Nanobody variants against the PRD domain of LicT

The binder covers a largely helical surface on the PRD domain of LicT, a transcription antiterminator from Bacillus subtilis. Leucines and aromatic side chains make much of this patch hydrophobic, while asparagines offer hydrogen bonds.

The target sequence is: DIPIECMEVSEEIISYAKLQLGKKLNDSIYVSLTDHINFAIQRNQKGLDIKNALLWETKRLYKDEFAIGKEALVMVKNKTGVSLPEDEAGFIALHIVNAELNEEMP

The starting nanobody is: EVKLVESGGGLVQPGGSLRLSCAASGFISSTIAIGWYRQTPGKQRDLVADILLHRFINYGDSVKGRFTISRDNTKNTVYLQMNSLKPEDTAVYYCAARTLRDLFELYWGQGTQVTVSS

A model of the two together, with the target as the first chain:
Amino acid sequence: DIPIECMEVSEEIISYAKLQLGKKLNDSIYVSLTDHINFAIQRNQKGLDIKNALLWETKRLYKDEFAIGKEALVMVKNKTGVSLPEDEAGFIALHIVNAELNEEMP
Amino acid sequence: EVKLVESGGGLVQPGGSLRLSCAASGFISSTIAIGWYRQTPGKQRDLVADILLHRFINYGDSVKGRFTISRDNTKNTVYLQMNSLKPEDTAVYYCAARTLRDLFELYWGQGTQVTVSS
């Protein structure tokens, strides 16, 4: 059961990403990103933050998506009050990247 | 879940070539890495080659210059071209994929045997 705040912030993030990238994003991102943000908040509230093992590569390869991921953390904080670490910006960026590629590859 | 089906293994003489294929299906929309590992009896599975984050190609040191990984996105298939094969390349080769859904969880195919012998 996913809180409405997670669904609302995910929609905001996805809308922002579409505008910033000028691209369509495969609809699978709605479910995948909402689930991720919900669990990221739960992990953070329990003090169980995780490292993104691909953070450096993501920053280098997908700089636009990573910038969107950082802005997404601001949106999460504004909606839920939870300050997620930069590693989570990396995860959000990768969800966006996958949605771009999945839309391009039917 | 992601399903991975390998093909192309077999017996080949030293110096020969072989091409492995891995067809991916299922929840492939969450995949951020796909590639090949190999295992000899009694040892851990070692990375042979992968395509990470859809772009970054990595090779194991012992195969650099001899093996080439490539991807056909229209077929959701990844290939491993193995040239200049040596007896130490004998192993079970596994296709593997990492997904974003479970924080980079690794899914495995069933493996295909490659034997390099006279």
């Amino acid at each position: 059961d996913i809180p409405i705040e997670c669904m609302e912030v995910s929609e905001e993030i996805i809308s922002y990403a579409k505008l910033q990238l000028g691209k369509k994003l495969n609809d699978s991102i709605y479910v995948s990103l909402t689930d991720h943000i919900n669990f990221a908040i739960q992990r953070n509230q329990k003090g169980l933050d995780i490292k993104n093992a691909l953070l450096w590569e993501t920053k280098r390869l997908y700089k636009d998506e990573f910038a969107i991921g950082k802005e997404a953390l601001v949106m999460v904080k504004n909606k839920t009050g939870v300050s997620l670490p930069e590693d989570e910006a990396g995860f959000i960026a990768l969800h966006i990247v996958n949605a771009e590629l999945n839309e391009e590859m039917p | 879940e992601v399903k991975l089906v390998e093909s192309g293994g077999g017996l080949v003489q030293p110096g020969g070539s072989l091409r492995l294929s891995c067809a991916a299906s299922g929840f492939i929309s969450s995949t951020i890495a796909i590639g090949w590992y190999r295992q000899t009896p009694g040892k851990q599975r070692d990375l042979v080659a992968d395509i990470l984050l859809h772009r970054f190609i990595n090779y194991g040191d012992s195969v650099k210059g001899r093996f080439t990984i490539s991807r056909d996105n229209t077929k959701n298939t990844v290939y491993l071209q193995m040239n200049s094969l040596k007896p130490e390349d004998t192993a079970v080769y596994y296709c593997a994929a990492r997904t974003l859904r479970d924080l980079f969880e690794l899914y495995w195919g069933q493996g295909t045997q490659v034997t390099v012998s006279s």

All structures and binding effects here are model predictions, and experiments might tell a different story. Residues are numbered sequentially along each chain, without an antibody scheme. Every swap is in the binder, and each mutant is made from and compared with the best design so far.

1. Does binding get worse or better with H54R? Most likely neither, the predictions say. In CDR2, the histidine hydrogen-bonds to target N98 and rests against L101. The longer arginine instead bonds to target N102 and the backbone of L101 and M105, and the pose shifts. The exchange seems even, and the starting design stays.

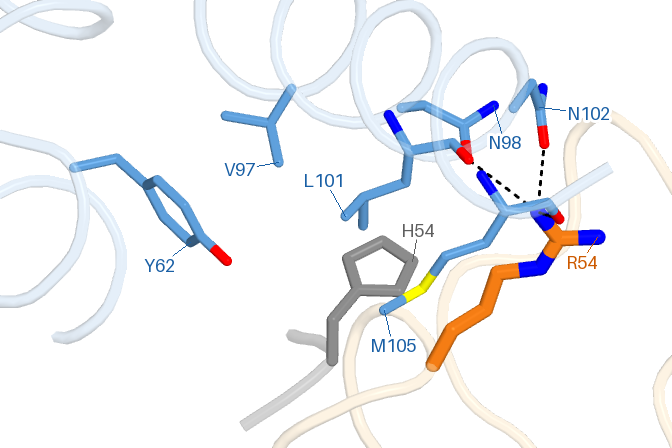
H54R near target N98, L101, N102 and M105, with the old side chain gray, the new one orange and target residues blue. These views use one predicted model apiece and draw its polar contacts as dashes; the description keeps to bonds found in a majority of the models.

2. Is R55I harmful or helpful to the complex? Very harmful, as modelled. This CDR2 arginine only grazes target L61 and Y62, yet with isoleucine the binder cannot be placed reliably. Such light contacts do not explain so large a loss.

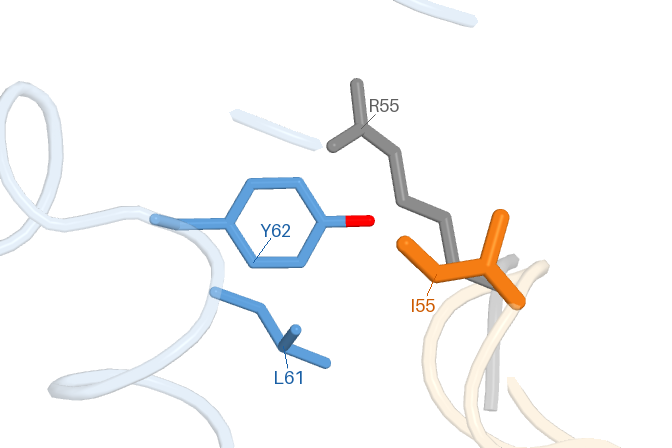
R55I beside target L61 and Y62.

3. With H54F, is binding tightened or loosened? Seemingly neither, in the computed complex. Phenylalanine gives up the hydrogen bond to target N98 and lies against V97, N98 and L101. The added packing may make up for the lost bond, but the swap is not kept.

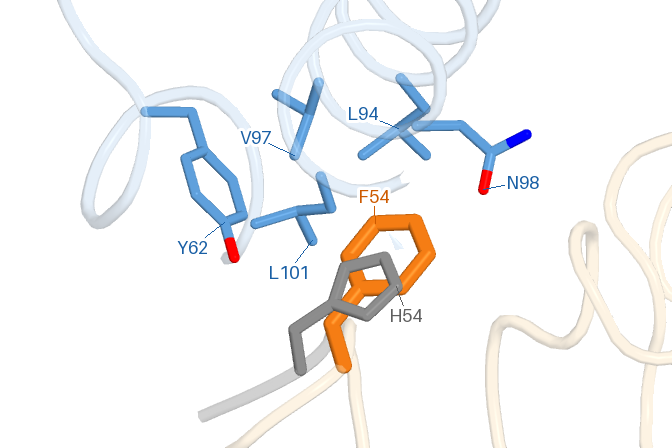
H54F with target V97, N98 and L101.

4. Is L52F+F104E a gain or a loss for binding? A predicted loss. Beforehand, binder L52 in CDR2 touches target L54, and F104 in CDR3 covers target N52, A53, L54, F91 and L94. The mutant has no dependable pose. Extra bulk or a charge beside hydrophobic residues could be responsible, but neither swap is tested alone.

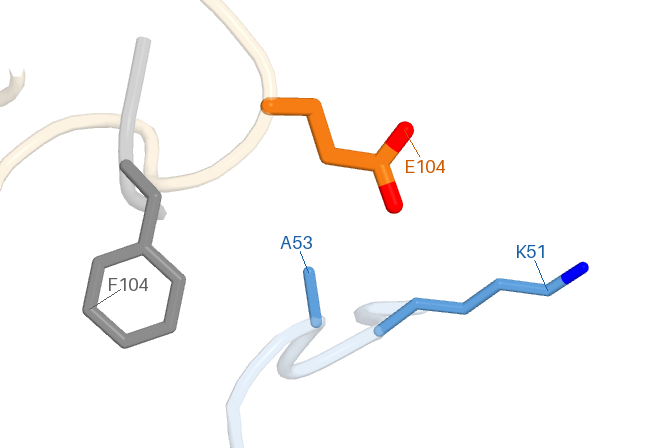
F104E near target K51 and A53, with the old binder laid onto the new pose.

5. What does T31I do to the interaction? Nothing notable; it is predicted to hold. Either residue at this CDR1 position only brushes target N98. Elsewhere, binder R101 gains a salt bridge to target D35 while binder L53 loses touch with target L61 and L94, changes that may cancel. The starting design remains.

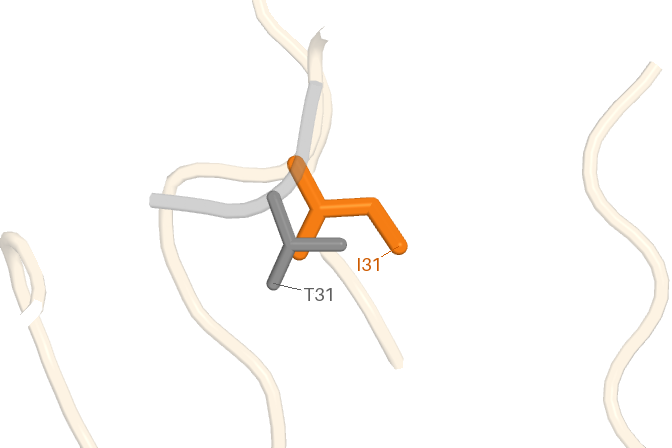
T31I, with no target residue close enough to be drawn.

6. Does binding get worse or better with S30L? Slightly better, by prediction. The serine's backbone hydrogen-bonds to target N98, whereas leucine sits lightly against S32, H95 and N98. Binder R101 also gains a salt bridge to target D35, but that appears with T31I to no net benefit, so the cause is uncertain. S30L is carried forward.

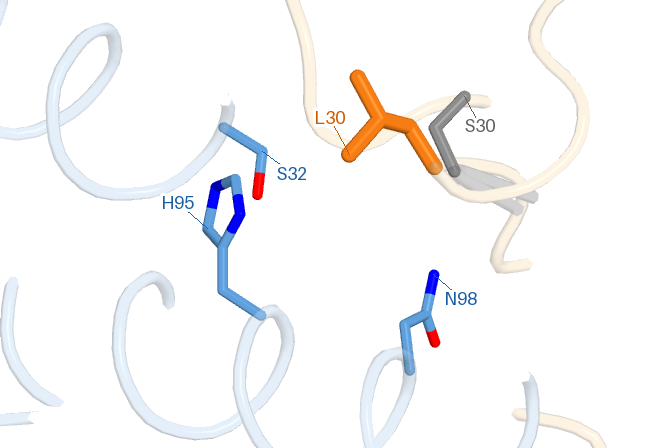
S30L beside target S32, H95 and N98.

7. Is F104Q harmful or helpful to the complex? Mildly harmful, as computed. Glutamine finds no lasting contact where the ring covered the patch around target F91 and L94. Binder I32 and L103 take up contact with target L54, which may soften the loss.

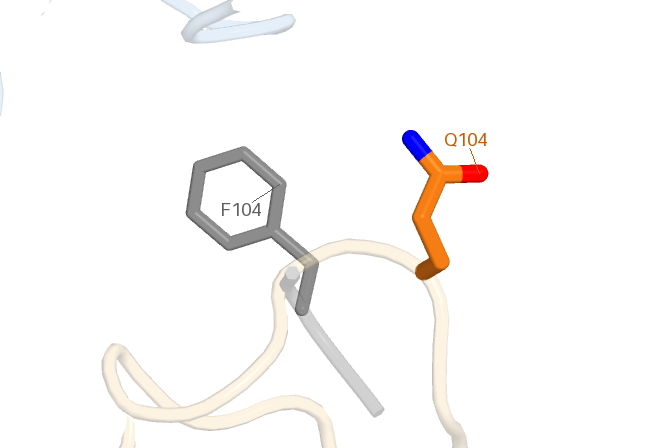
F104Q, with the old binder overlaid on the new pose and no target residue near enough to draw.

8. With L53S, is binding tightened or loosened? Loosened, by the look of the model. This CDR2 leucine nestles among target L54, E57, L61 and L94, with its backbone bonded to Y62. Serine engages only Y62, the pose moves, and hydrogen bonds to target N98 and N102 disappear. A small polar side chain probably cannot fill this mostly hydrophobic space.

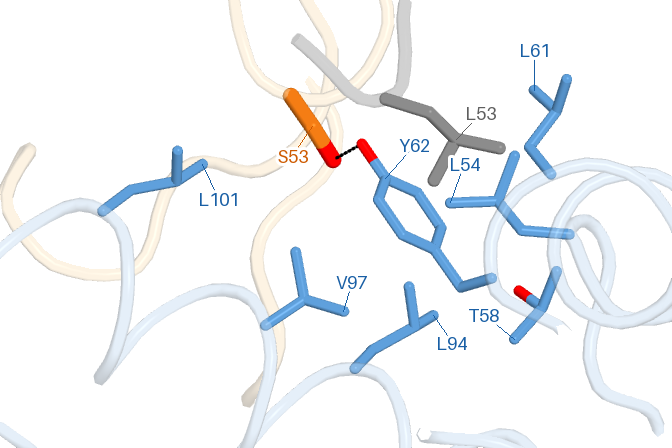
L53S among target L54, L61, Y62 and L94.

9. Is T31N a gain or a loss for binding? A loss is expected. In the best design so far, the backbone of binder T31 hydrogen-bonds to target N98, which asparagine merely skims. The salt bridge from binder R101 to target D35 also goes. Threonine and isoleucine both branch near the backbone and may support this loop better than asparagine does.

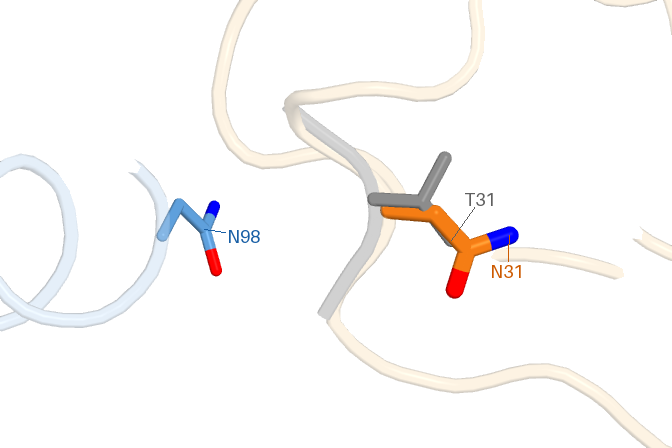
T31N next to target N98.

10. What does R55V do to the interaction? It greatly loosens the predicted interaction. Arginine here leans on target L61 and Y62, and with valine no trustworthy pose emerges. Losing those contacts may matter in this setting, though without a pose the cause stays open.

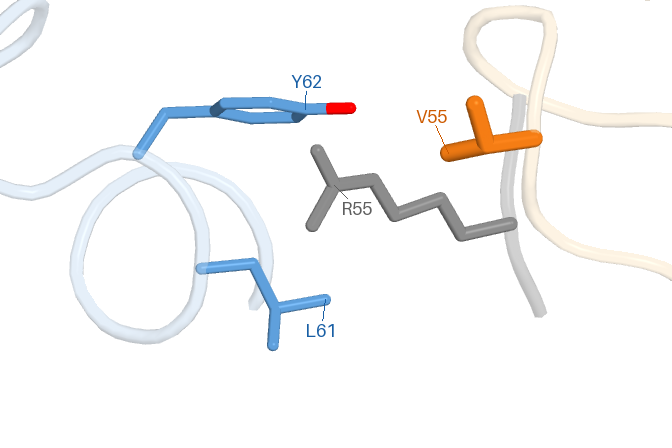
R55V with target L61 and Y62.

11. Does binding get worse or better with H54R+F104N? Most likely neither, as modelled. Arginine trades the hydrogen bond to target N98 for bonds to N102 and the M105 backbone. Asparagine replaces the ring's broad packing with a bond to the backbone of target K51. The pose shifts, and the new polar contacts may offset the losses. Neither swap is kept.

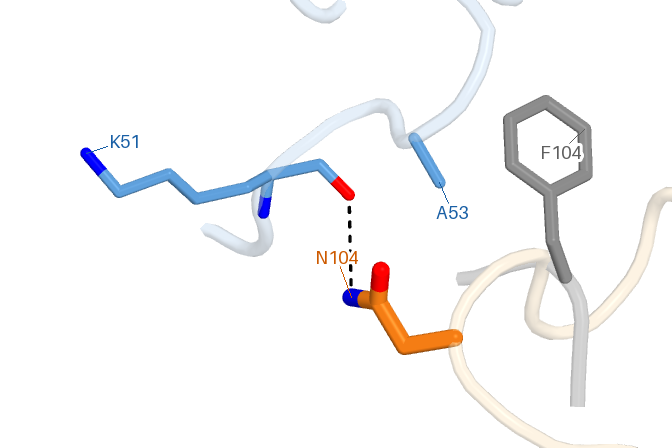
F104N near target K51 and A53, with the old binder superposed on the new pose.

12. Is F104N alone harmful or helpful to the complex? Neither; it is computed to be roughly neutral. Asparagine loses the ring's packing and only brushes target K51 and A53, while binder I32 and L103 reach target L54. These neighbours seem to compensate, but they do so with glutamine too, so the small difference between the two is unexplained. Binder F104 stays.

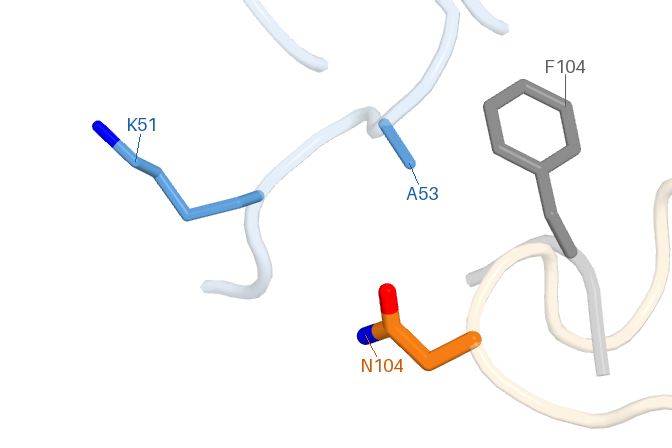
F104N beside target K51 and A53, with the old binder laid over the new pose.

13. With F104P, is binding tightened or loosened? Loosened, the prediction suggests. Proline keeps none of the ring's contacts, and binder L53 lets go of target L54 and E57. Since asparagine is tolerated here, losing the ring is unlikely to be the whole reason. Proline's constrained backbone may distort CDR3.

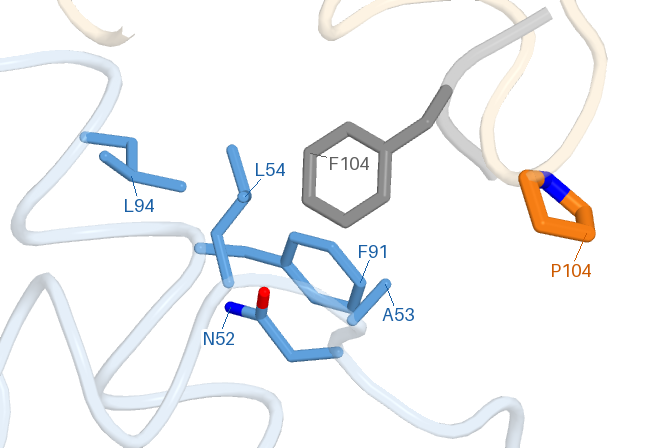
F104P with target N52, A53, L54, F91 and L94.

14. Is T31I+F56I a gain or a loss for binding? A predicted gain. Binder I31 keeps the backbone bond to target N98, and I56 in CDR2 meets target E57 and L61 as phenylalanine did. Binder I32 gains contact with target L54 and L94 while CDR3 contacts rearrange, so the loops may settle more snugly. T31I was neutral in the starting design, but neither swap is isolated in this one. Both are carried forward.

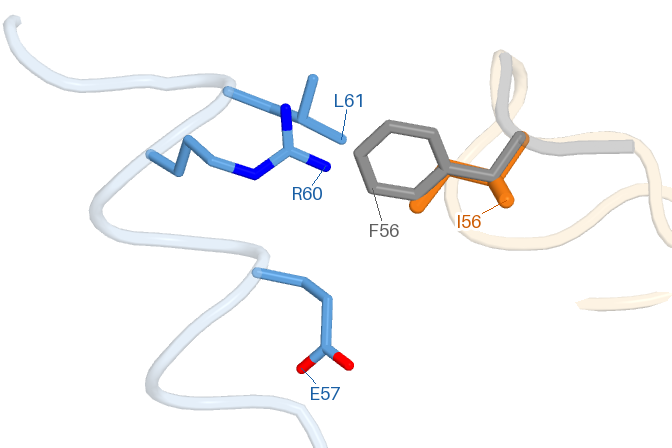
F56I beside target E57, R60 and L61.

15. What does R55V do to the interaction in this design? It tightens the modelled interaction. Arginine rests on target Y62, whereas valine sits against L61, a suitable hydrophobic partner. The same swap was very damaging before T31I+F56I, so its effect depends on that pair, perhaps through the change next door at binder position 56. R55V is kept.

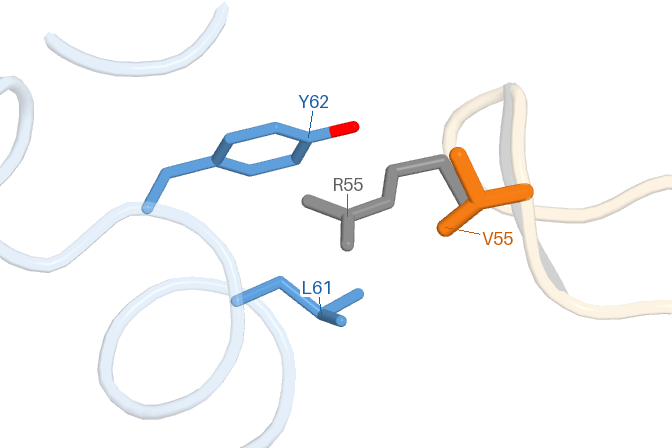
R55V next to target L61 and Y62.

16. Does binding get worse or better with H54G+F104G? Far worse, by prediction. Neither glycine holds on to the target, so the histidine's contacts with target N98 and L101 vanish along with the ring's packing around F91 and L94, and the pose shifts. Stripping both side chains probably leaves gaps and floppier loops, though their shares cannot be separated.

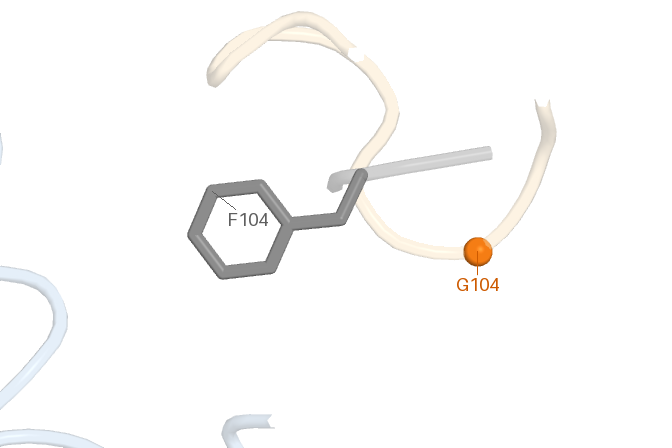
F104G, with the old binder overlaid on the new pose and no target residue within drawing range.

17. Is L30H+L103S harmful or helpful to the complex? Neither; the predicted effect is about neutral. Histidine touches target S32 just as leucine does. In CDR3, serine retains only a faint touch of target I50 and F91, while binder D102 gains a salt bridge to target R43 that may compensate. Both leucines stay.

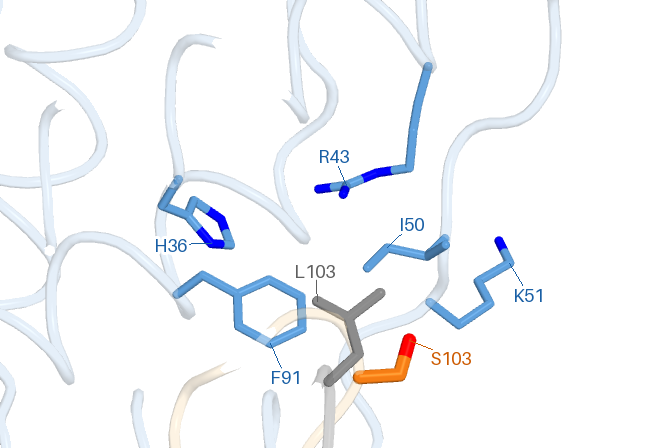
L103S near target R43, I50, K51 and F91.

18. With L103F, is binding tightened or loosened? Seemingly neither, as computed. The ring keeps target F91 and exchanges I50 for A53 and L54, while binder F104 picks up target I50. Hydrophobic contact appears simply to be redistributed, and the swap is not kept.

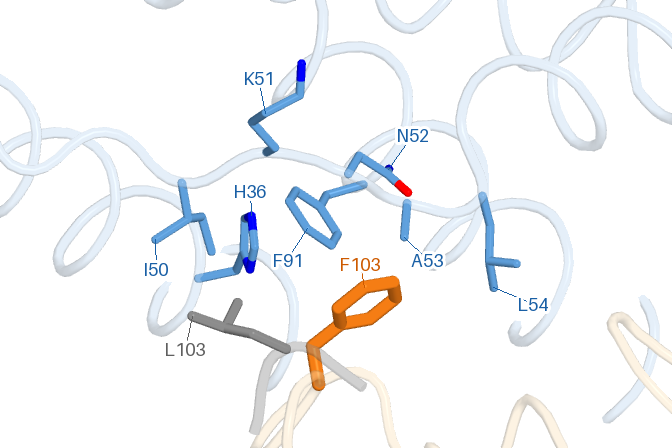
L103F among target I50, A53, L54 and F91.

The best design overall carries S30L+T31I+R55V+F56I. It is predicted to bind far better than the start, and its interface is modelled with confidence.

Its sequence is: EVKLVESGGGLVQPGGSLRLSCAASGFISLIIAIGWYRQTPGKQRDLVADILLHVIINYGDSVKGRFTISRDNTKNTVYLQMNSLKPEDTAVYYCAARTLRDLFELYWGQGTQVTVSS

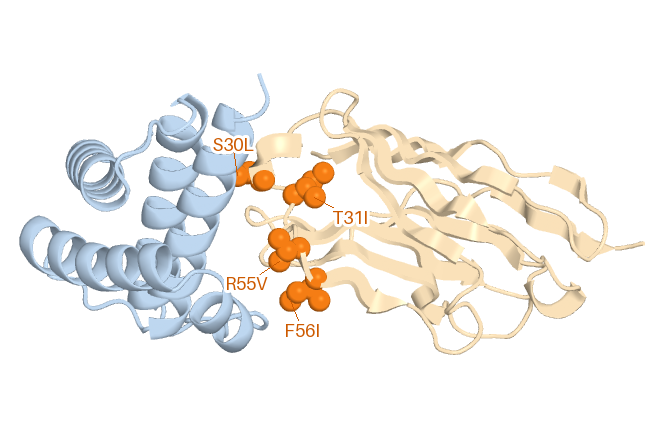
The whole final complex, with the target pale blue, the binder pale orange and the side chains that differ from the start as orange spheres.

What does this target want from a binder? The predictions favor hydrophobic cover over target L54, L61, F91 and L94, together with hydrogen bonds from the CDR1 backbone to target N98 and N102. Leucine at binder position 53 is central to that cover. Leucine is slightly preferred to serine at binder position 30, and isoleucines at 31 and 56 are favored as a pair. Valine at 55 helps only once that pair is present.

Other binder contacts allow more choice. Position 54 accepts histidine, arginine or phenylalanine, all large enough to reach the target around L101 and N102. Position 103 accepts leucine or phenylalanine, and serine alongside L30H. Phenylalanine at 104 gives broad contact, although asparagine does about as well.

The predictions argue against serine at binder position 53, asparagine at 31, proline or, more mildly, glutamine at 104, and the pairs L52F+F104E and H54G+F104G. They also disfavor isoleucine or valine at 55 while the binder still has T31 and F56, so a swap is best judged again after its neighbours change.